Our target was a BON domain-containing protein from Planctopirus, and the sequence used here may be just one domain of it.

Target sequence: MNRQSECQSERAIASMVPIDLPELTDLVTRRLYGSVRGIRVLRSSTHLLIHGRTDSYYIKQLAQSVLLEYADGVPVINKIRVF

We began with a helical minibinder of 86 residues.

Starting binder: SMGIEEFIAKLKEMADAGLTPDEAARKLMPMAKEKVSSYLSEGMTPDEAYEFASSQIEENKGKMSKTEYFYAQMVLGMIEDMLDEL

Modelled complex:
Amino acid sequence: MNRQSECQSERAIASMVPIDLPELTDLVTRRLYGSVRGIRVLRSSTHLLIHGRTDSYYIKQLAQSVLLEYADGVPVINKIRVF
Amino acid sequence: SMGIEEFIAKLKEMADAGLTPDEAARKLMPMAKEKVSSYLSEGMTPDEAYEFASSQIEENKGKMSKTEYFYAQMVLGMIEDMLDEL
């Protein structure tokens, strides 16, 4: 096992970790007038993730629709919880 | 029993009637529950049943207006939560 191989593996693992997108989080939060609590938008190599909490399935789906306006064709996985 | 074509026909009916998204989703849920229950009875796990239902919606997205697709996605979210409780 060499240092170069271990370094490449660690970089590959780190690049698979979703990255917070705070500017996009703020945009979606404002567009929804705060109707989803705790919004976080994250980017992986293959998709966008959105998390949050709401009491409305309509609002959950509206959040996804809003995010899709900025997604440039990237798929969205909607992990917003409805209570 | 009920296939994706029948579900799409109901989506169009709800959209044409001008129902609110909440009203449409509530009316569609019994059909969706019945179909997903049939997937479970055929041996799918809850995760497999959800993924199959989701794939059916995506494969047929081109047959839906934006409003109809929105209704379908709301229903999928409600189904996901129902299945998570199993």

The site on the target had two parts. One was a helix carrying Y57, Y58, K60, Q61, L62 and S65. The other comprised N78 on a strand and the loop residues S56, K79, I80, R81 and V82.

In the starting design, the binder's P21, on helix 2, rested against the target's Y58. Along binder helix 4, F70, Q73, M74, M78 and D81 shared the target's Y57, Y58, Q61 and L62 between them, while E80 formed a salt bridge with the target's K60.

Every structure and binding outcome here came from a prediction model, and none was measured. In each round a script made one mutation in the parent sequence, meaning the best design up to that point, and the variant was compared with that parent.

## Round 1: E5F

E5F was predicted to stabilize the complex greatly, and it entered the parent sequence. Position 5 lay on binder helix 1, and neither the glutamate nor the phenylalanine made lasting contact with the target. The pose shifted, however, and the binder's D22 now lay against the target's S56, hydrogen bonding to it and to the backbone of Y57. Perhaps the aromatic ring changed how the binder's helices settled together, but the contacts did not show how the effect travelled.

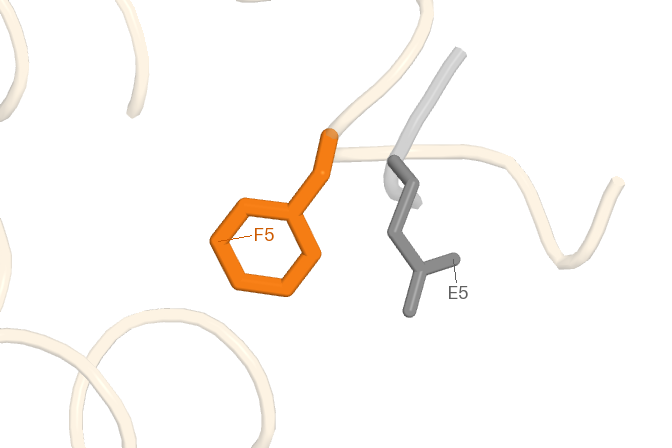
E5F, with the old binder laid onto the new pose and no target residue near enough to draw; close-ups show the old side chain in gray, the new in orange and target residues in blue. Only one of the repeated predictions is pictured each time, with dashes for its possible hydrogen bonds; the text goes by what most predictions agree on, which may be fewer bonds.

## Round 2: D22R

With D22R, predicted binding was far weaker. The aspartate, on helix 2, had been hydrogen bonding to the target's S56 and to the backbone of Y57 and Y58. With arginine, the binder could not be placed reliably. A short carboxylate is well suited to accepting hydrogen bonds at the start of a helix, and a long, positive donor presumably could not do that job.

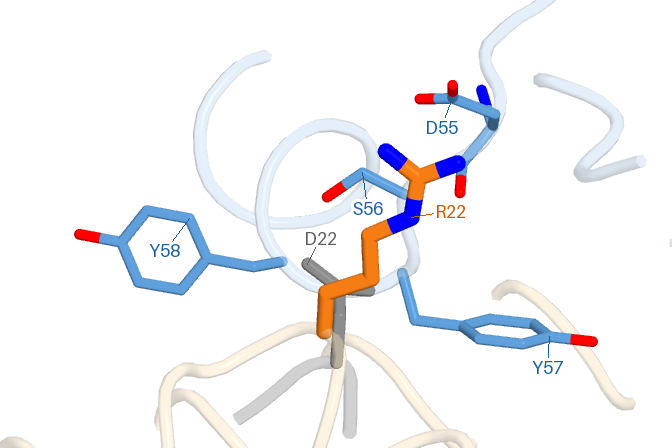
D22R laid onto the parent's pose, with target residues D55, S56, Y57 and Y58.

## Round 3: A25Y

A25Y was computed to be highly unfavorable. This helix 2 alanine had sat against the target's Y57, and the tyrosine variant had no dependable binding mode. Two aromatic rings can stack well, but they need room, and this spot probably had space for little more than a methyl group.

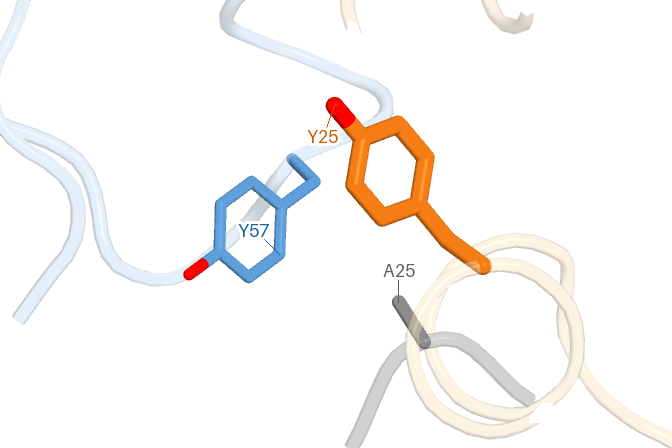
A25Y beside the target's Y57.

## Round 4: D22L

Back at position 22, D22L was predicted to impair binding severely. Leucine is close to aspartate in shape, but its side chain cannot hydrogen bond to the target's S56 or the neighboring backbone, and the binder's placement became uncertain. That suggested the polar groups mattered more here than the shape.

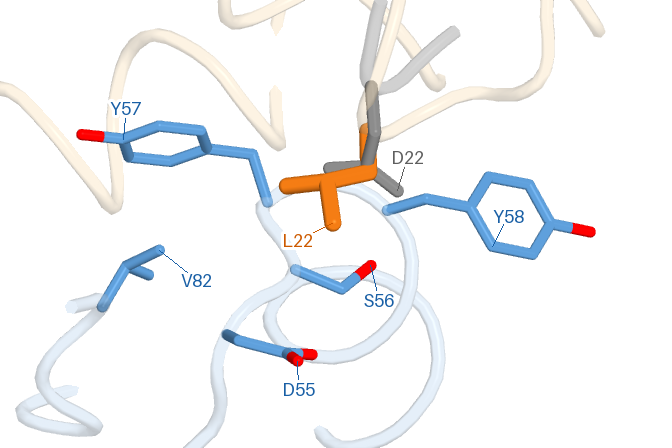
D22L laid onto the parent's pose, with target residues D55, S56, Y57, Y58 and V82.

## Round 5: Q73H

Q73H left predicted binding essentially unchanged, so the parent kept its glutamine. On helix 4, histidine leaned on the target's Q61 just as glutamine had. The binder's D84 also picked up a contact with the target's R81, to no clear benefit. One medium-sized polar side chain could apparently stand in for another.

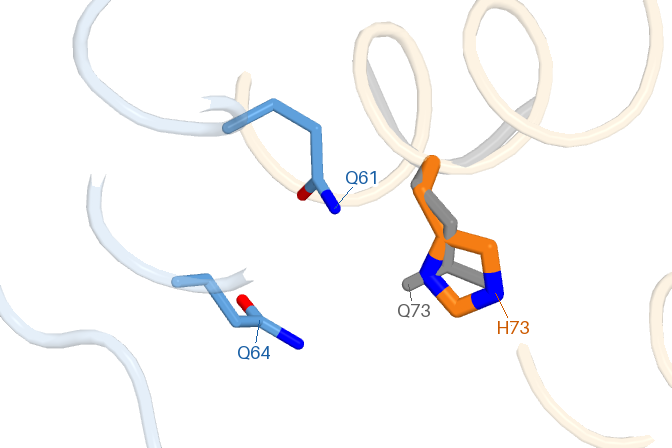
Q73H with the target's Q61 and Q64.

## Round 6: D84E

The D84E variant was expected to be a much weaker binder. Near the end of helix 4, the aspartate had formed a salt bridge with the target's K79. Glutamate kept the charge and added only a methylene group, yet no convincing arrangement of the complex emerged. The extra reach may have been awkward, though the contacts did not explain so large an effect.

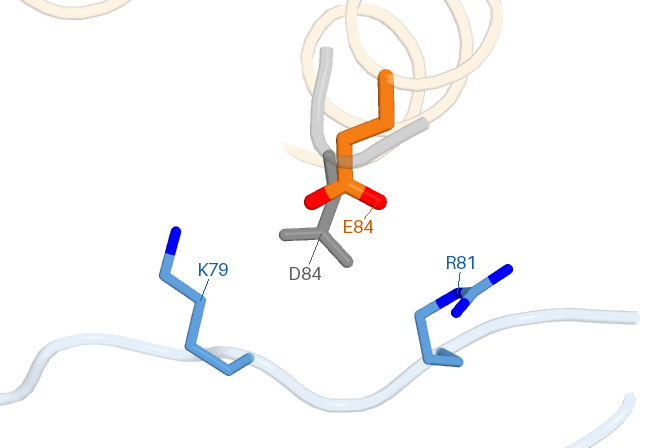
D84E with the target's K79 and R81.

## Round 7: E80Y

E80Y was predicted to destabilize the complex sharply. This helix 4 glutamate had bridged to the target's K60 and K79 and also lay against K79. With tyrosine, the binder had no well-defined position. The likely cost was removing a negative charge from between two lysines, perhaps compounded by the bulk of the ring.

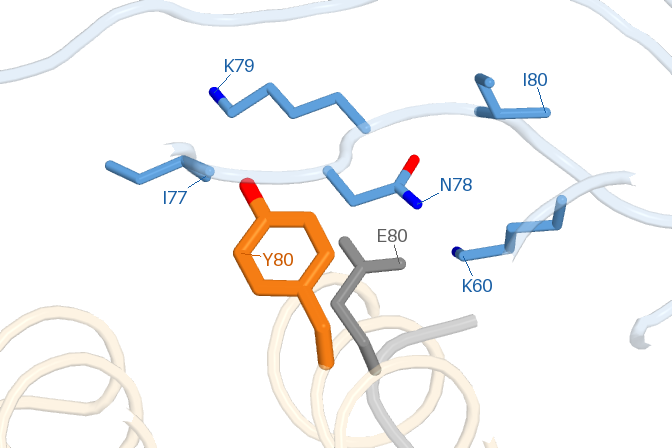
E80Y with target residues K60, I77, N78, K79 and I80.

## Round 8: M74I

Predicted binding was much weaker for M74I. The methionine reached from helix 4 into the middle of the site, touching the target's Y57, Y58 and Q61, and the isoleucine variant could not be docked with any certainty. Both residues are hydrophobic, but methionine is slender and flexible, whereas isoleucine branches right beside the backbone. It probably could not follow the same contour.

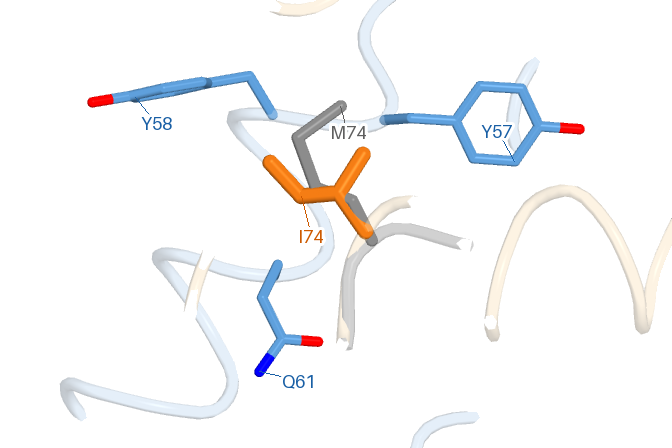
M74I among the target's Y57, Y58 and Q61.

## Round 9: Q73I

Q73I was computed to be strongly unfavorable. Glutamine had lain against the target's Q61, and with isoleucine the model no longer settled on a binding mode. Since histidine had been tolerated, this position seemed to prefer a polar side chain, or one without a branch so close to the backbone.

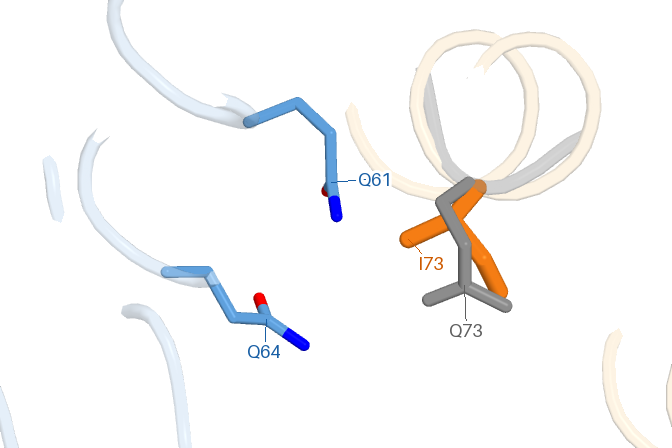
Q73I with the target's Q61 and Q64.

## Round 10: D84V

D84V was predicted to impair binding. The salt bridge to the target's K79 disappeared, and valine only grazed the target's R81. Elsewhere, the binder's E80 gained a salt bridge with R81, while its G77 lost a backbone hydrogen bond to the target's K60. Notice that neutral valine cost less than glutamate had. Charge alone therefore could not account for position 84, and a short side chain may have mattered too.

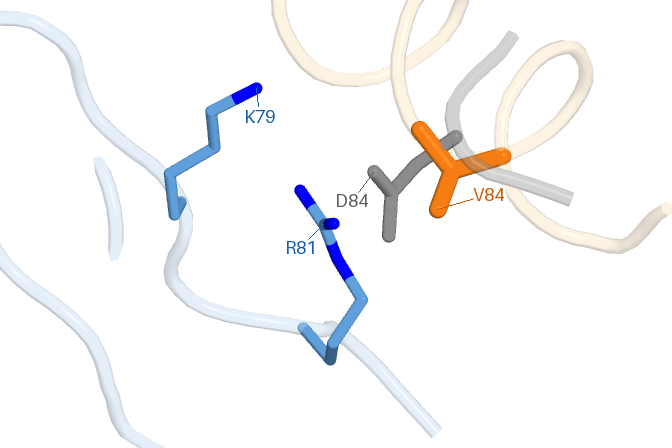
D84V with the target's K79 and R81.

## Round 11: D22E

D22E was predicted to destabilize the complex severely. Glutamate offered the same carboxylate that had engaged the target's S56 and the backbone of Y57 and Y58, but the resulting pose was unreliable. Hydrogen bonds are demanding about distance and angle, and an extra carbon plausibly put the acid out of register.

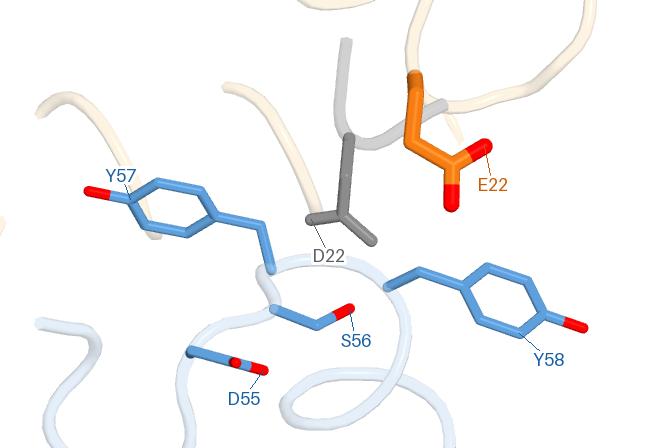
D22E with target residues D55, S56, Y57 and Y58.

## Round 12: F70L

With F70L, the design was expected to be a weaker binder. On helix 4, phenylalanine had spanned the target's Y58, Q61 and L62, while leucine reached only Y58. The binder's D22 also lost its contact with the target's S56 and its hydrogen bonds to S56 and the Y57 backbone. The broad ring seemed both to cover this patch and to help hold the binder in position.

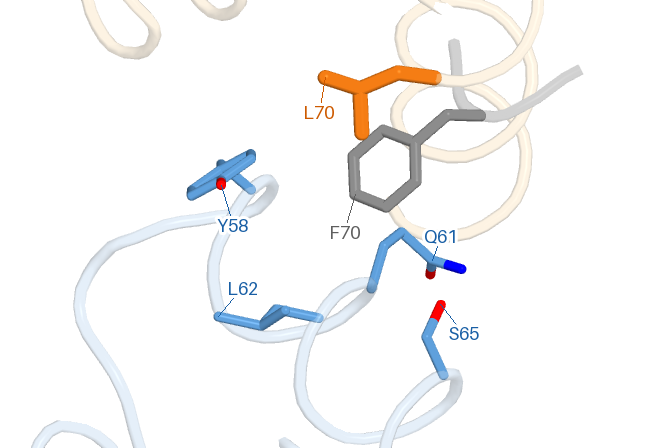
F70L with target residues Y58, Q61, L62 and S65.

## Round 13: M78L

M78L was predicted to impair binding heavily. This helix 4 methionine had rested on the ring of the target's Y57, and leucine left the binder's placement in doubt. The two are similar in size and both hydrophobic, so the likelier issue was shape, with a forked side chain replacing a pliable, unbranched one.

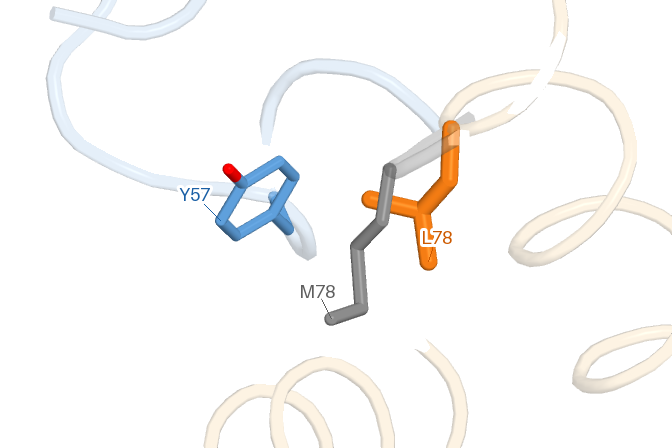
M78L beside the target's Y57.

## Round 14: E51S

E51S was computed to be about neutral and was not carried forward. Position 51 lay on binder helix 3, where neither glutamate nor serine touched the target consistently. There was evidently little at the interface for this swap to gain or lose.

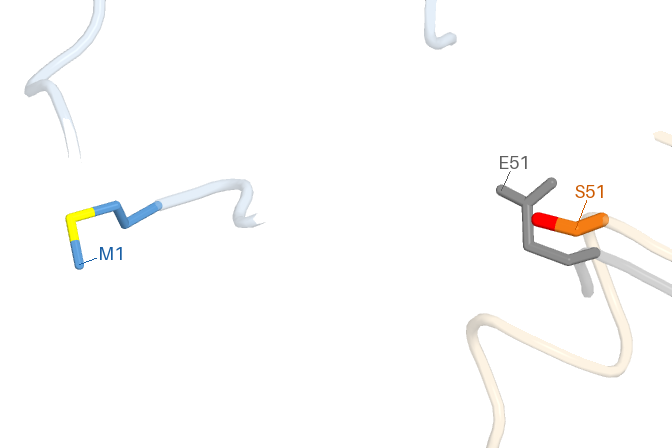
E51S with the target's M1.

## Round 15: M78F

For M78F, predicted binding was far weaker. One might imagine phenylalanine stacking on the target's Y57, where methionine had been, but no trustworthy complex resulted. Together with leucine, this suggested that hydrophobicity was not enough, and that the fit depended on methionine's narrow, flexible chain.

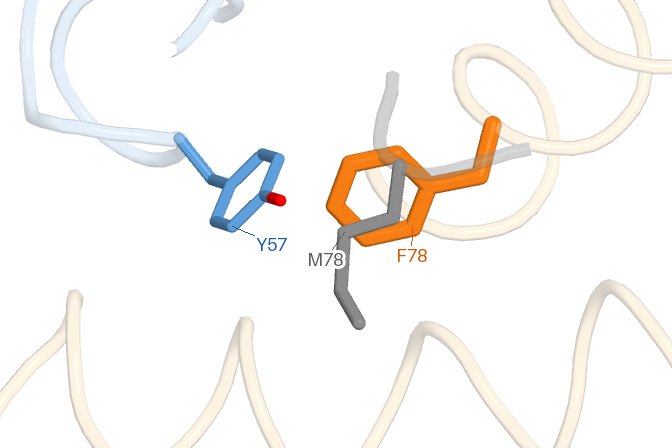
M78F beside the target's Y57.

## Round 16: D81Q

D81Q was predicted to improve binding, and it joined E5F in the parent sequence. On helix 4, the aspartate had touched the target's Y57 and hydrogen bonded to the backbone of V82. Glutamine kept that bond and traded the Y57 contact for packing against the target's R81 and V82. The binder's E80 also gained a salt bridge with the target's R81. The longer, neutral amide, which can both donate and accept hydrogen bonds, appeared to fit this loop better.

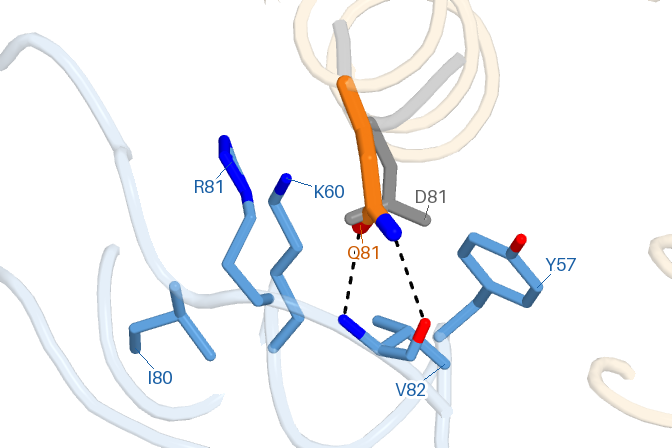
D81Q with target residues Y57, K60, I80, R81 and V82.

## Round 17: A24I

A24I was predicted to stabilize the complex, and it too was carried into the parent. Neither alanine nor isoleucine at this helix 2 position made sustained contact with the target, but the binder's Q81 gained a hydrogen bond to the target's R81. The larger hydrophobic side chain may have firmed up the binder's own packing, although the contacts did not establish that link.

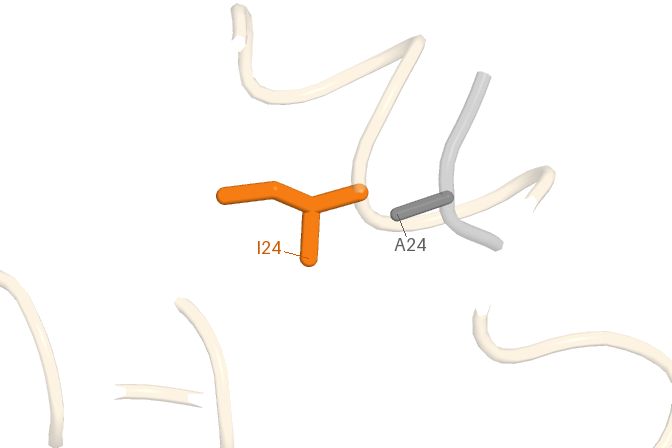
A24I, with no target residue near enough to draw.

## Round 18: D22W

The D22W variant was expected to be a weaker binder than the updated parent. Aspartate had hydrogen bonded to the target's S56, while tryptophan found no stable contact, and the binder's M29 came away from the target's Y57. The penalty was milder than for arginine, leucine or glutamate, though those had been tried in an earlier parent. Bulk alone thus seemed a poor explanation, and the likelier common thread was the loss of aspartate's hydrogen bonding geometry.

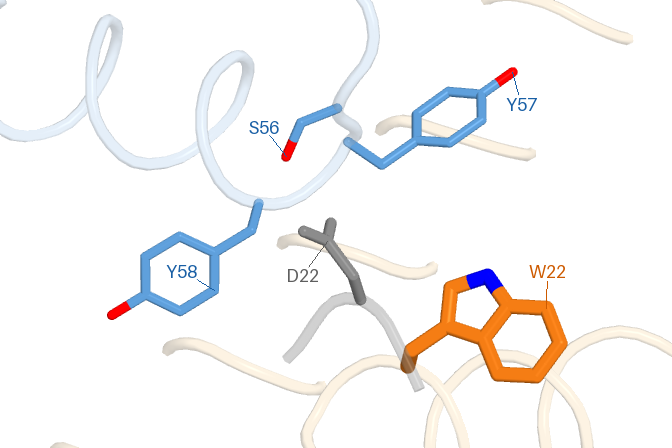
D22W with the target's S56, Y57 and Y58.

## Round 19: E80N

E80N was computed to be unfavorable. Glutamate had by now formed salt bridges with the target's K60, K79 and R81, whereas the shorter, neutral asparagine merely brushed the target's N78. The binder's Q81 also lost its hydrogen bond to the target's R81. As with tyrosine, the probable cause was leaving this basic cluster without its central acid.

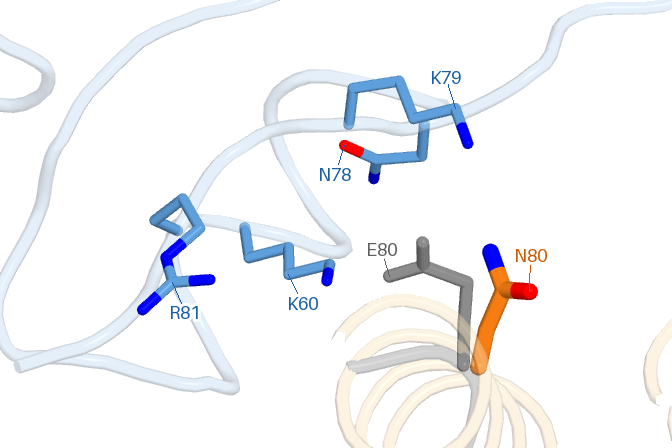
E80N with target residues K60, N78, K79 and R81.

## What this target wanted from a binder

The best design overall was E5F/A24I/D81Q, which had a confidently modelled interface and was expected to be a much stronger binder than the starting design.

Final binder: SMGIFEFIAKLKEMADAGLTPDEIARKLMPMAKEKVSSYLSEGMTPDEAYEFASSQIEENKGKMSKTEYFYAQMVLGMIEQMLDEL

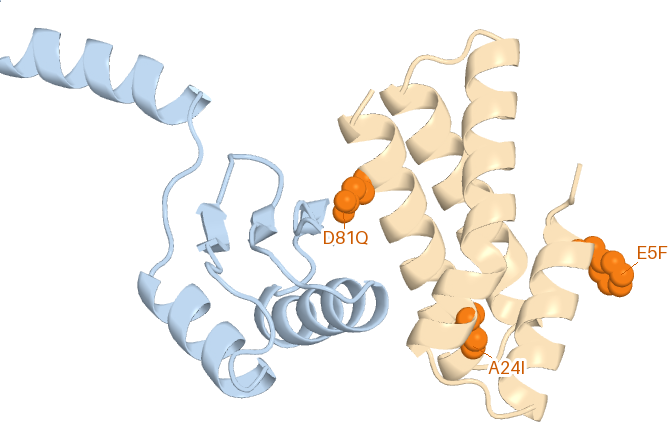
The whole final complex, with the target in pale blue, the binder in pale orange and the side chains changed by E5F/A24I/D81Q as orange spheres.

On the target's helix, the predictions favored closely fitted hydrophobic side chains. The binder's F70 spread an aromatic ring over the target's Y58, Q61 and L62, and flexible methionines at binder positions 74 and 78 lay against the target's Y57. The binder's P21 and M29, never mutated, also touched the target's tyrosines. Binder position 25 seemed to need a small residue, and position 73 accepted polar glutamine or histidine.

Around that patch, the predictions favored polar groups of a particular reach. The binder's D22 hydrogen bonded to the target's S56. Its E80 met the target's K60, K79 and R81, and its D84 paired with K79 and R81. Its Q81 engaged the target's R81 and V82, while its G77 made a backbone hydrogen bond to the target's K60.

The predictions argued against lengthening or replacing the binder's D22 or D84, removing the charge at 80, shrinking F70, enlarging A25, or putting branched or rigid side chains in place of the two methionines. Even conservative swaps could be costly there. Finally, they favored larger hydrophobic residues at binder positions 5 and 24, a reminder that side chains with no steady hold on the target may still shape how a binder meets it.